# Fitting a nanobody to an Imm33 domain-containing protein

Let's begin with the surface that our nanobody covers. It is a stretch of beta strands rich in aromatic side chains, bordered by loops that carry several acidic residues. It belongs to our target, the immunity protein Imm33 domain-containing protein from Bacteroidota.

Here is the target: MASFFSDKKSSTSPQKAFKESNDTAVFTTKFVLDDKKEITYVTHESDDGAWQFFSDDEFMDFEKVAKVVGLGEIIERDRTVLELADMPIGHYAYRKNISDKWTVQRQEE

And here is the starting nanobody: QLQLVESGGGLVQAGGSMRLSCAASRNVVEYRTGWHRQAPGKQRELVAKIFGGLTNYADSVKGRFTISRDNTKNTVYLQMNSLKVEDTAVYYCAAYRLRSGDYYWGQGTQVTVSS

All the structures and binding effects I describe are computed, and none is measured in a laboratory. Residues are numbered sequentially along each chain, without an antibody numbering scheme.

All three binding loops of the nanobody reach the target. At the start, CDR1 supplies R26, E30 and R32, CDR2 supplies K49, F51 and L54, and CDR3 supplies Y96, L98, R99 and Y103. Each variant is made from the running best and compared with it.

## 1. R99L

Predicted binding with R99L worsens. In CDR3, the arginine lies against target T43 and Q107 and hydrogen bonds to the backbone of target E108. Leucine's side chain cannot make that bond, which may be the cost, though the variant has no reliable pose for us to inspect. We keep the starting design.

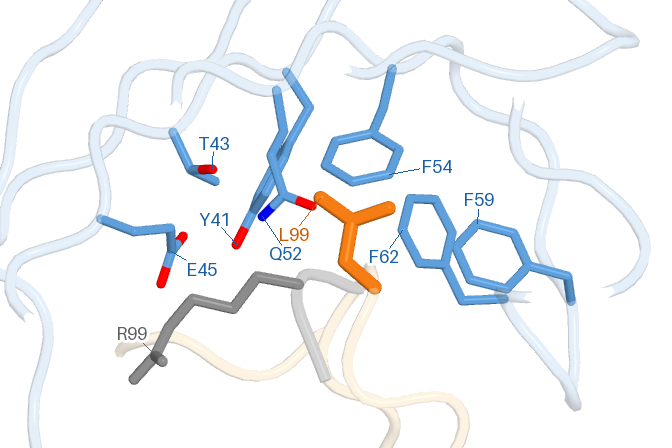
R99L is laid onto the earlier pose near target Y41, T43 and F54, with the old side chain gray, the new one orange and target residues blue. Throughout, dashed lines are the polar contacts of just the one model drawn; some don't hold up in repeat predictions, and the text doesn't count them.

## 2. F51L and R99I

In simulations of the complex, the variant with F51L and R99I is predicted to bind less favorably than the running best. The CDR2 ring that rests on target Y41 and Y94 is gone, and so is the arginine that reaches target E108. The new placement is uncertain, and this pair alone cannot tell us which mutation matters. Neither is kept.

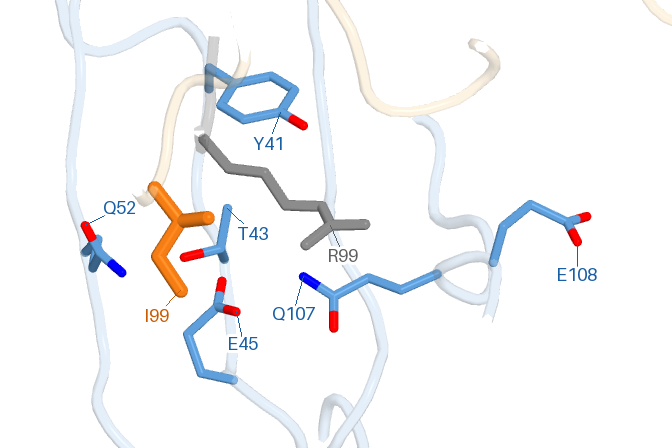
R99I is shown with target T43, Q107 and E108.

## 3. F51R

For F51R on this target, the prediction is a probable large impairment. A flexible, charged side chain replaces the phenylalanine against target Y41 and Y94. No trustworthy pose emerges, so I can only infer that those tyrosines prefer a nonpolar neighbor. F51 stays.

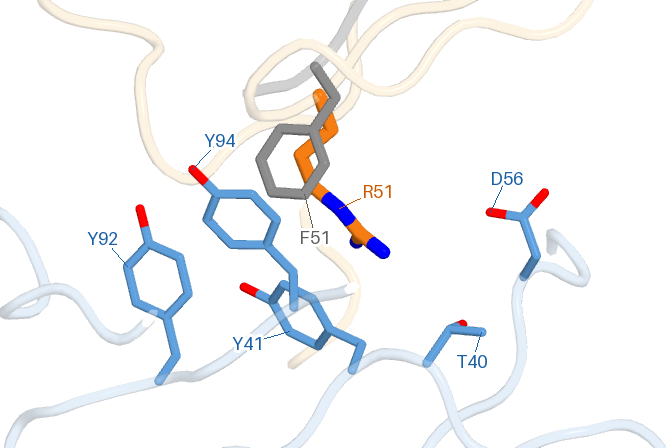
F51R is shown with target Y41, D56, Y92 and Y94.

## 4. F51I

Checked in silico, F51I looks like a downgrade. Isoleucine still offers target Y41 and Y94 a nonpolar surface, yet the complex is not placed with confidence. Perhaps shape matters too, since a side chain that branches next to the backbone fills space differently from a flat ring. We set it aside.

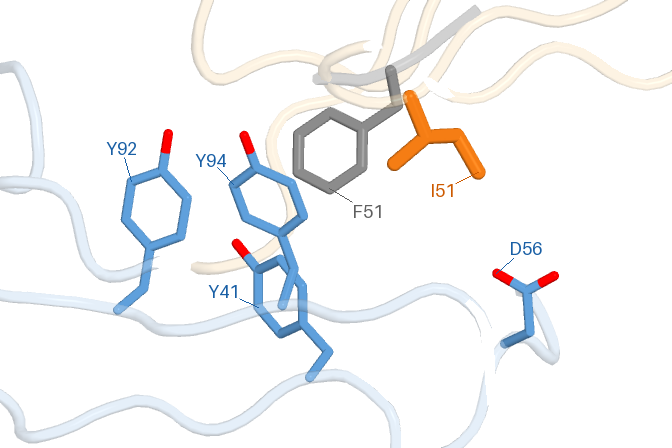
F51I is laid onto the earlier pose beside target Y41, Y92 and Y94.

## 5. R32W and G101S

Modelled binding with R32W and G101S worsens. In CDR1, R32 forms salt bridges with target D56 and E58 and hydrogen bonds to the D56 backbone, while G101 in CDR3 only grazes target F59 and M60. The lost charge is the natural suspect, but with paired mutations and no dependable pose, we cannot assign blame. Both are dropped.

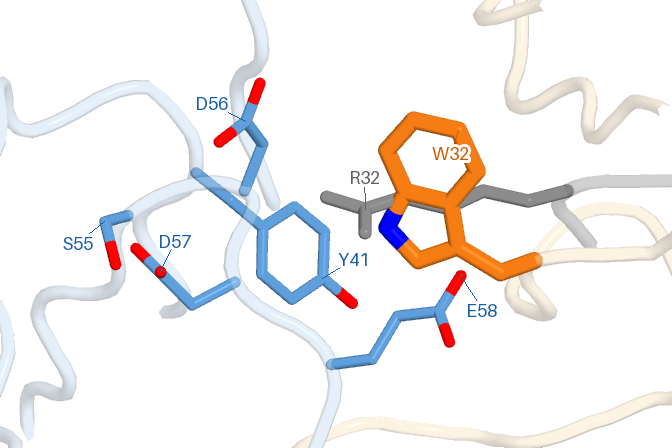
R32W is shown with target D56, D57 and E58.

## 6. Y96K

In the simulated complex, the Y96K variant is predicted to bind far less favorably than the running best. The nanobody's Y96, in CDR3, leans on target E58 and F59 and hydrogen bonds to the F59 backbone. You might expect lysine to suit an acidic loop, but it gives up the ring's broad packing surface. That explanation is tentative, because the new contacts are unresolved. We keep the tyrosine.

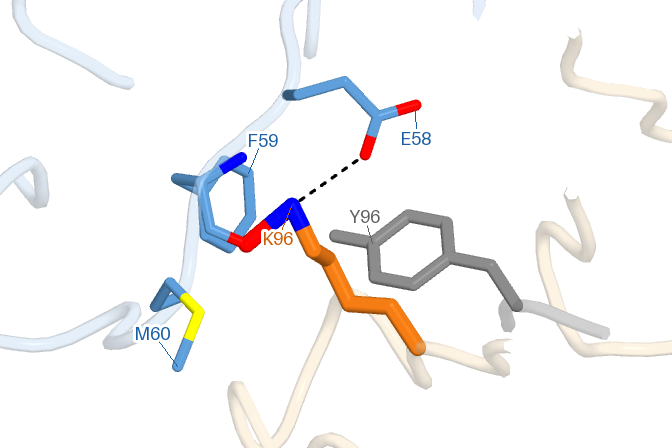
Y96K is shown with target E58, F59 and M60.

## 7. R32I

R32I is computed to be a probable impairment. Now position 32 changes alone, and isoleucine cannot form arginine's salt bridges to target D56 and E58. Even without a clear pose, this suggests that pairing with those acids is useful. R32 stays.

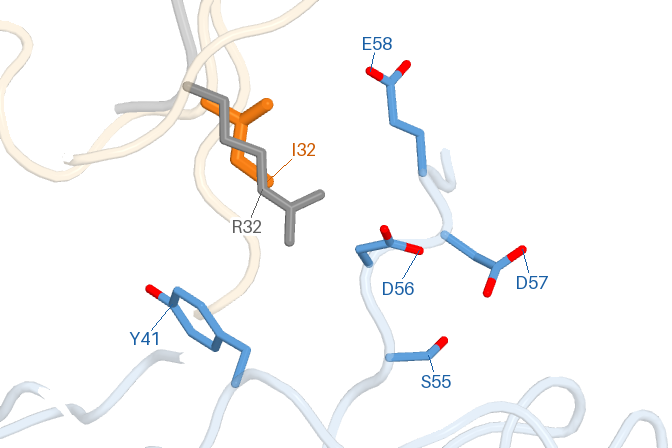
R32I is shown with target S55, D56 and E58.

## 8. F51L

Tested computationally, F51L alone looks like a wash. Leucine keeps the packing against target Y41 and Y94. Elsewhere, nanobody R26 loses its hydrogen bond to the target E109 backbone, and R32 loses its packing against target D56, at no evident net cost.

Leucine branches farther from the backbone than isoleucine, which may let it stand in for the ring. This result also points toward R99I as the liability in variant 2. With no gain here, the starting design remains the running best.

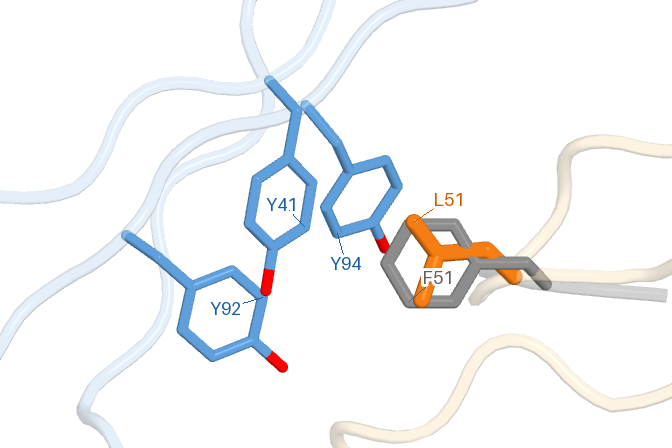
F51L is shown with target Y41, Y92 and Y94.

## 9. E30W

Predicted binding with E30W worsens sharply. This CDR1 glutamate hydrogen bonds to target Y41 and the E108 backbone, and it sits against target Y92. The variant cannot be positioned reliably, but tryptophan plausibly both disrupts those polar contacts and crowds the site. We keep E30.

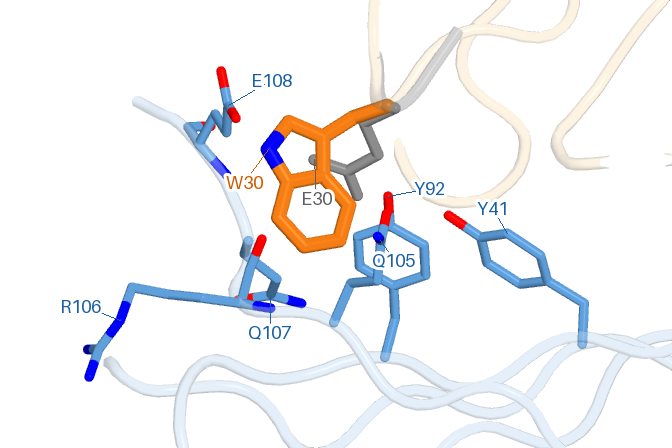
E30W is laid onto the earlier pose among target Y41, Y92, Q107 and E108.

## 10. L98R and R99S

In simulations, the variant with L98R and R99S is predicted to bind more favorably than the running best. In CDR3, L98 nestles against target Y41, F54 and F59. The new arginine retains the Y41 contact and adds a salt bridge to target D56. Next door, serine gives up R99's hold on target T43, Q107 and E108 and only brushes the nearby strands.

Elsewhere, nanobody Y103 gains packing against target E58, while K49 loses its salt bridge to that residue. The bond from R26 to target E109 and the packing of R32 against target D56 also go. Moving the positive charge within reach of the acidic loop may be what helps, with the small serine making room, but neither mutation is tested alone. We carry both forward.

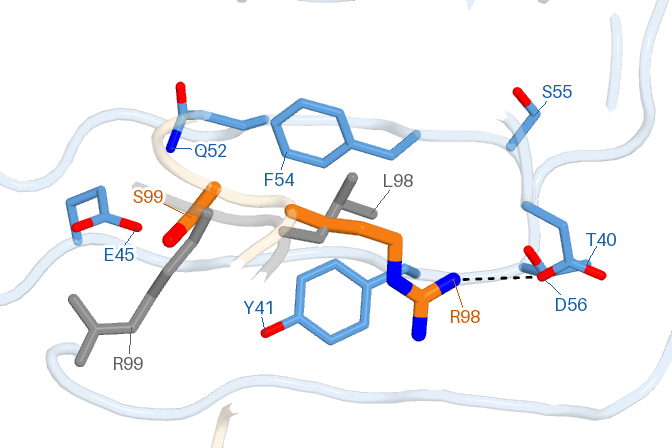
L98R and R99S are shown with target Y41, Q52, F54 and D56.

## 11. Y96F

For Y96F, the prediction is a probable improvement. Removing the hydroxyl removes the hydrogen bond to the target F59 backbone, yet the ring still rests on target E58 and F59. Meanwhile, nanobody R98 gains packing against target F54 and a hydrogen bond to the target S55 backbone. Taken with Y96K, this suggests that the ring is the valuable part, and that shedding the hydroxyl lets CDR3 settle more closely. Y96F joins the running best.

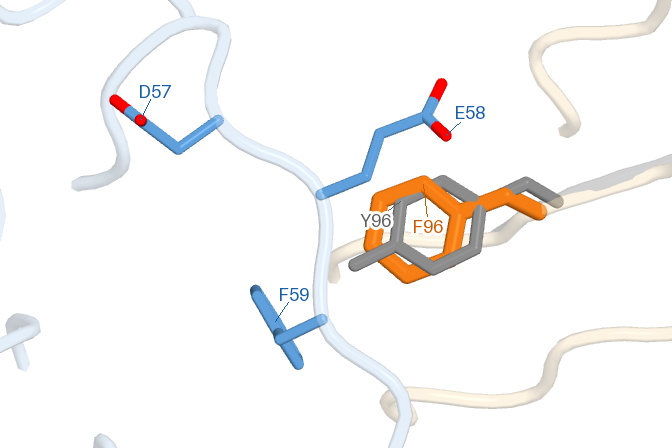
Y96F is shown with target D57, E58 and F59.

## 12. G53T

Checked in silico, G53T looks like an upgrade. The CDR2 glycine has no lasting contact with the target, whereas threonine brings a backbone hydrogen bond with target Y94. Its neighbor L54 also picks up target R95. Threonine is much less flexible than glycine, so it may hold the loop in a shape that suits this strand. We carry it forward.

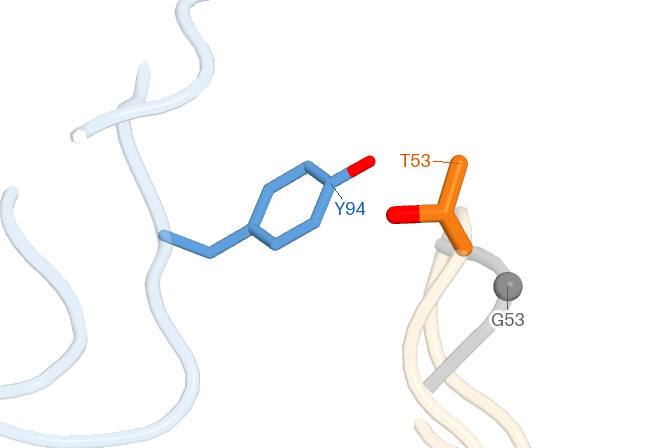
G53T is shown with target Y94.

## 13. V29D

Computed binding with V29D improves. This CDR1 position only skims target Y92 and E108, both before and after the mutation. The new contact is over in CDR3, where S99 now sits against target F54. These contacts do not really explain why aspartate helps. V29D enters the running best.

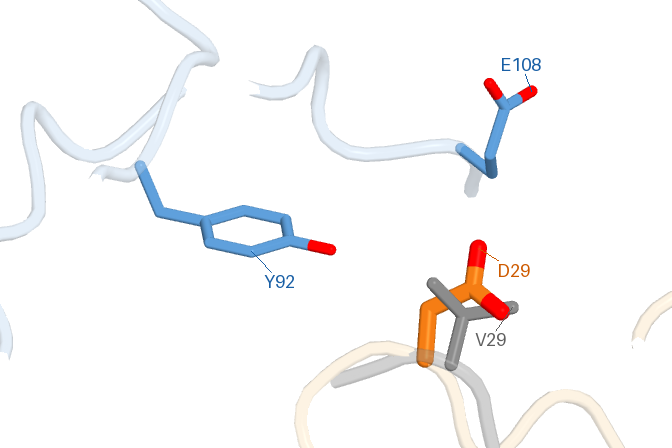
V29D is shown with target Y92 and E108.

## 14. L54W

In the modelled complex, the L54W variant is expected to bind far less favorably than the running best. Tryptophan touches target Y94, R95 and K96, just as leucine does, so we look to its neighbors. Nanobody T53 loses its backbone bond with target Y94, and F51 loses a contact it has by now acquired with target Y92. S99 trades packing against target F54 for a backbone hydrogen bond with target Q52. My reading is that the bulky ring pushes CDR2 out of its fit. L54 stays.

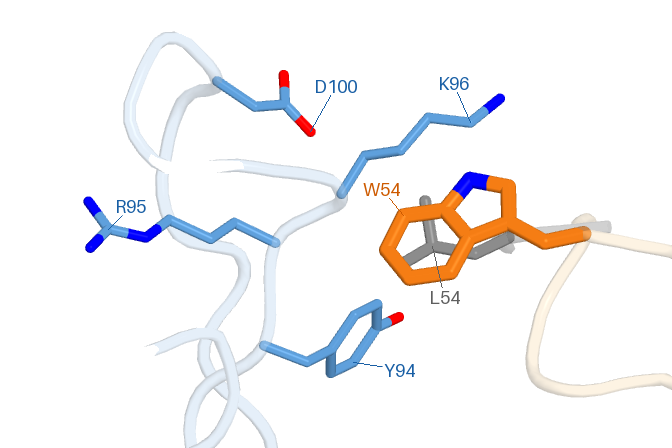
L54W is shown with target Y94, R95 and K96.

## 15. R26K and G52N

R26K with G52N is predicted to be a probable impairment. At CDR1 position 26, neither side chain holds a stable contact. In CDR2, asparagine presses against target Y94, which G52 scarcely reaches. However, T53 loses its bond with that tyrosine, L54 loses its packing there, and F51 parts from target Y92. The added side chain may displace its neighbors, although the pair does not isolate G52N. Neither mutation is kept.

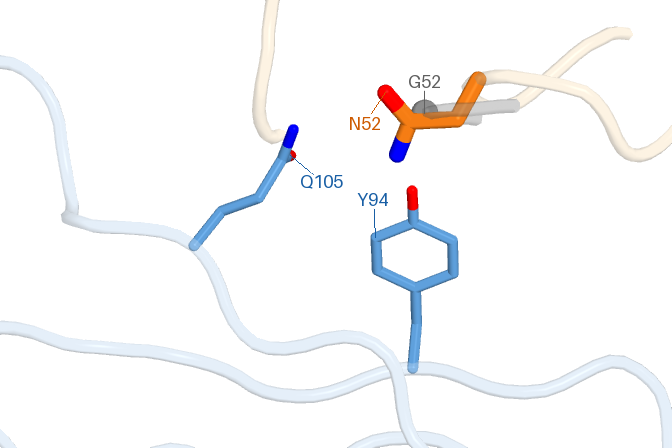
G52N is shown with target Y94 and Q105.

## 16. F51V and L54Q

Evaluated in silico, F51V with L54Q looks like a major downgrade. In the running best, F51 covers target Y41, Y92 and Y94, and L54 lies along target Y94, R95 and K96. Valine is shorter and glutamine more polar, so together they probably erode CDR2's nonpolar face. No convincing pose emerges, and their effects cannot be separated. Both are dropped.

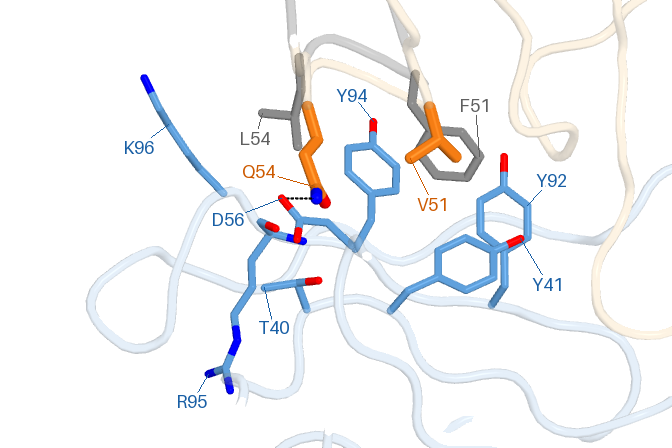
F51V and L54Q are shown with target Y41, Y92, Y94, R95 and K96.

## What this target wants

The overall best design carries V29D, G53T, Y96F, L98R and R99S. It has a confidently modelled interface and is predicted to bind far better than the start.

Here is its sequence: QLQLVESGGGLVQAGGSMRLSCAASRNVDEYRTGWHRQAPGKQRELVAKIFGTLTNYADSVKGRFTISRDNTKNTVYLQMNSLKVEDTAVYYCAAFRRSSGDYYWGQGTQVTVSS

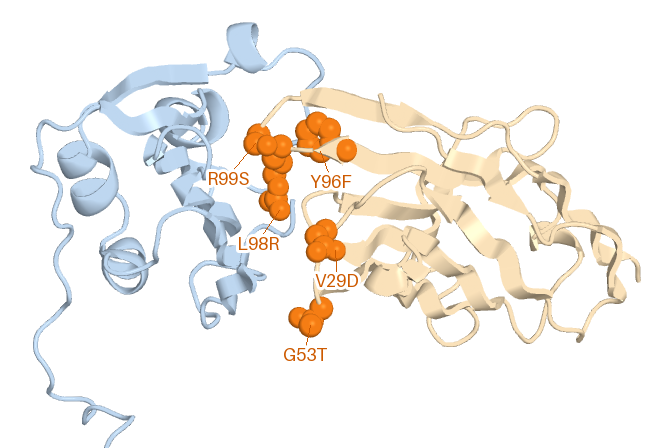
The whole final complex shows the target in pale blue and the nanobody in pale orange, with side chains that differ from the start as orange spheres.

At the target's acidic loop, the predictions favor arginines alongside aromatic rings. Nanobody R32 pairs with target D56 and E58, while R98 pairs with D56 and lies across target Y41 and F54. That second arginine is favored together with a small serine at 99. Nanobody F96 supplies a ring against target E58 and F59, and Y103, never varied here, hydrogen bonds to E58.

On the target's strands, the predictions favor a close fit. That means phenylalanine at nanobody position 51, with leucine tolerated in the starting design, then threonine at 53, leucine at 54 and probably glycine at 52. Nanobody E30 provides hydrogen bonds to target Y41 and Q107, despite the like charge of target E45 nearby. Aspartate at 29 is favored for reasons that remain unclear.

Finally, the predictions warn against tryptophan at 30 or 54, against arginine or isoleucine at 51, and against removing the charge at 32 or trading the ring at 96 for lysine. Even on this acidic target, positive charge seems to pay only where it reaches a partner and leaves the aromatic packing in place.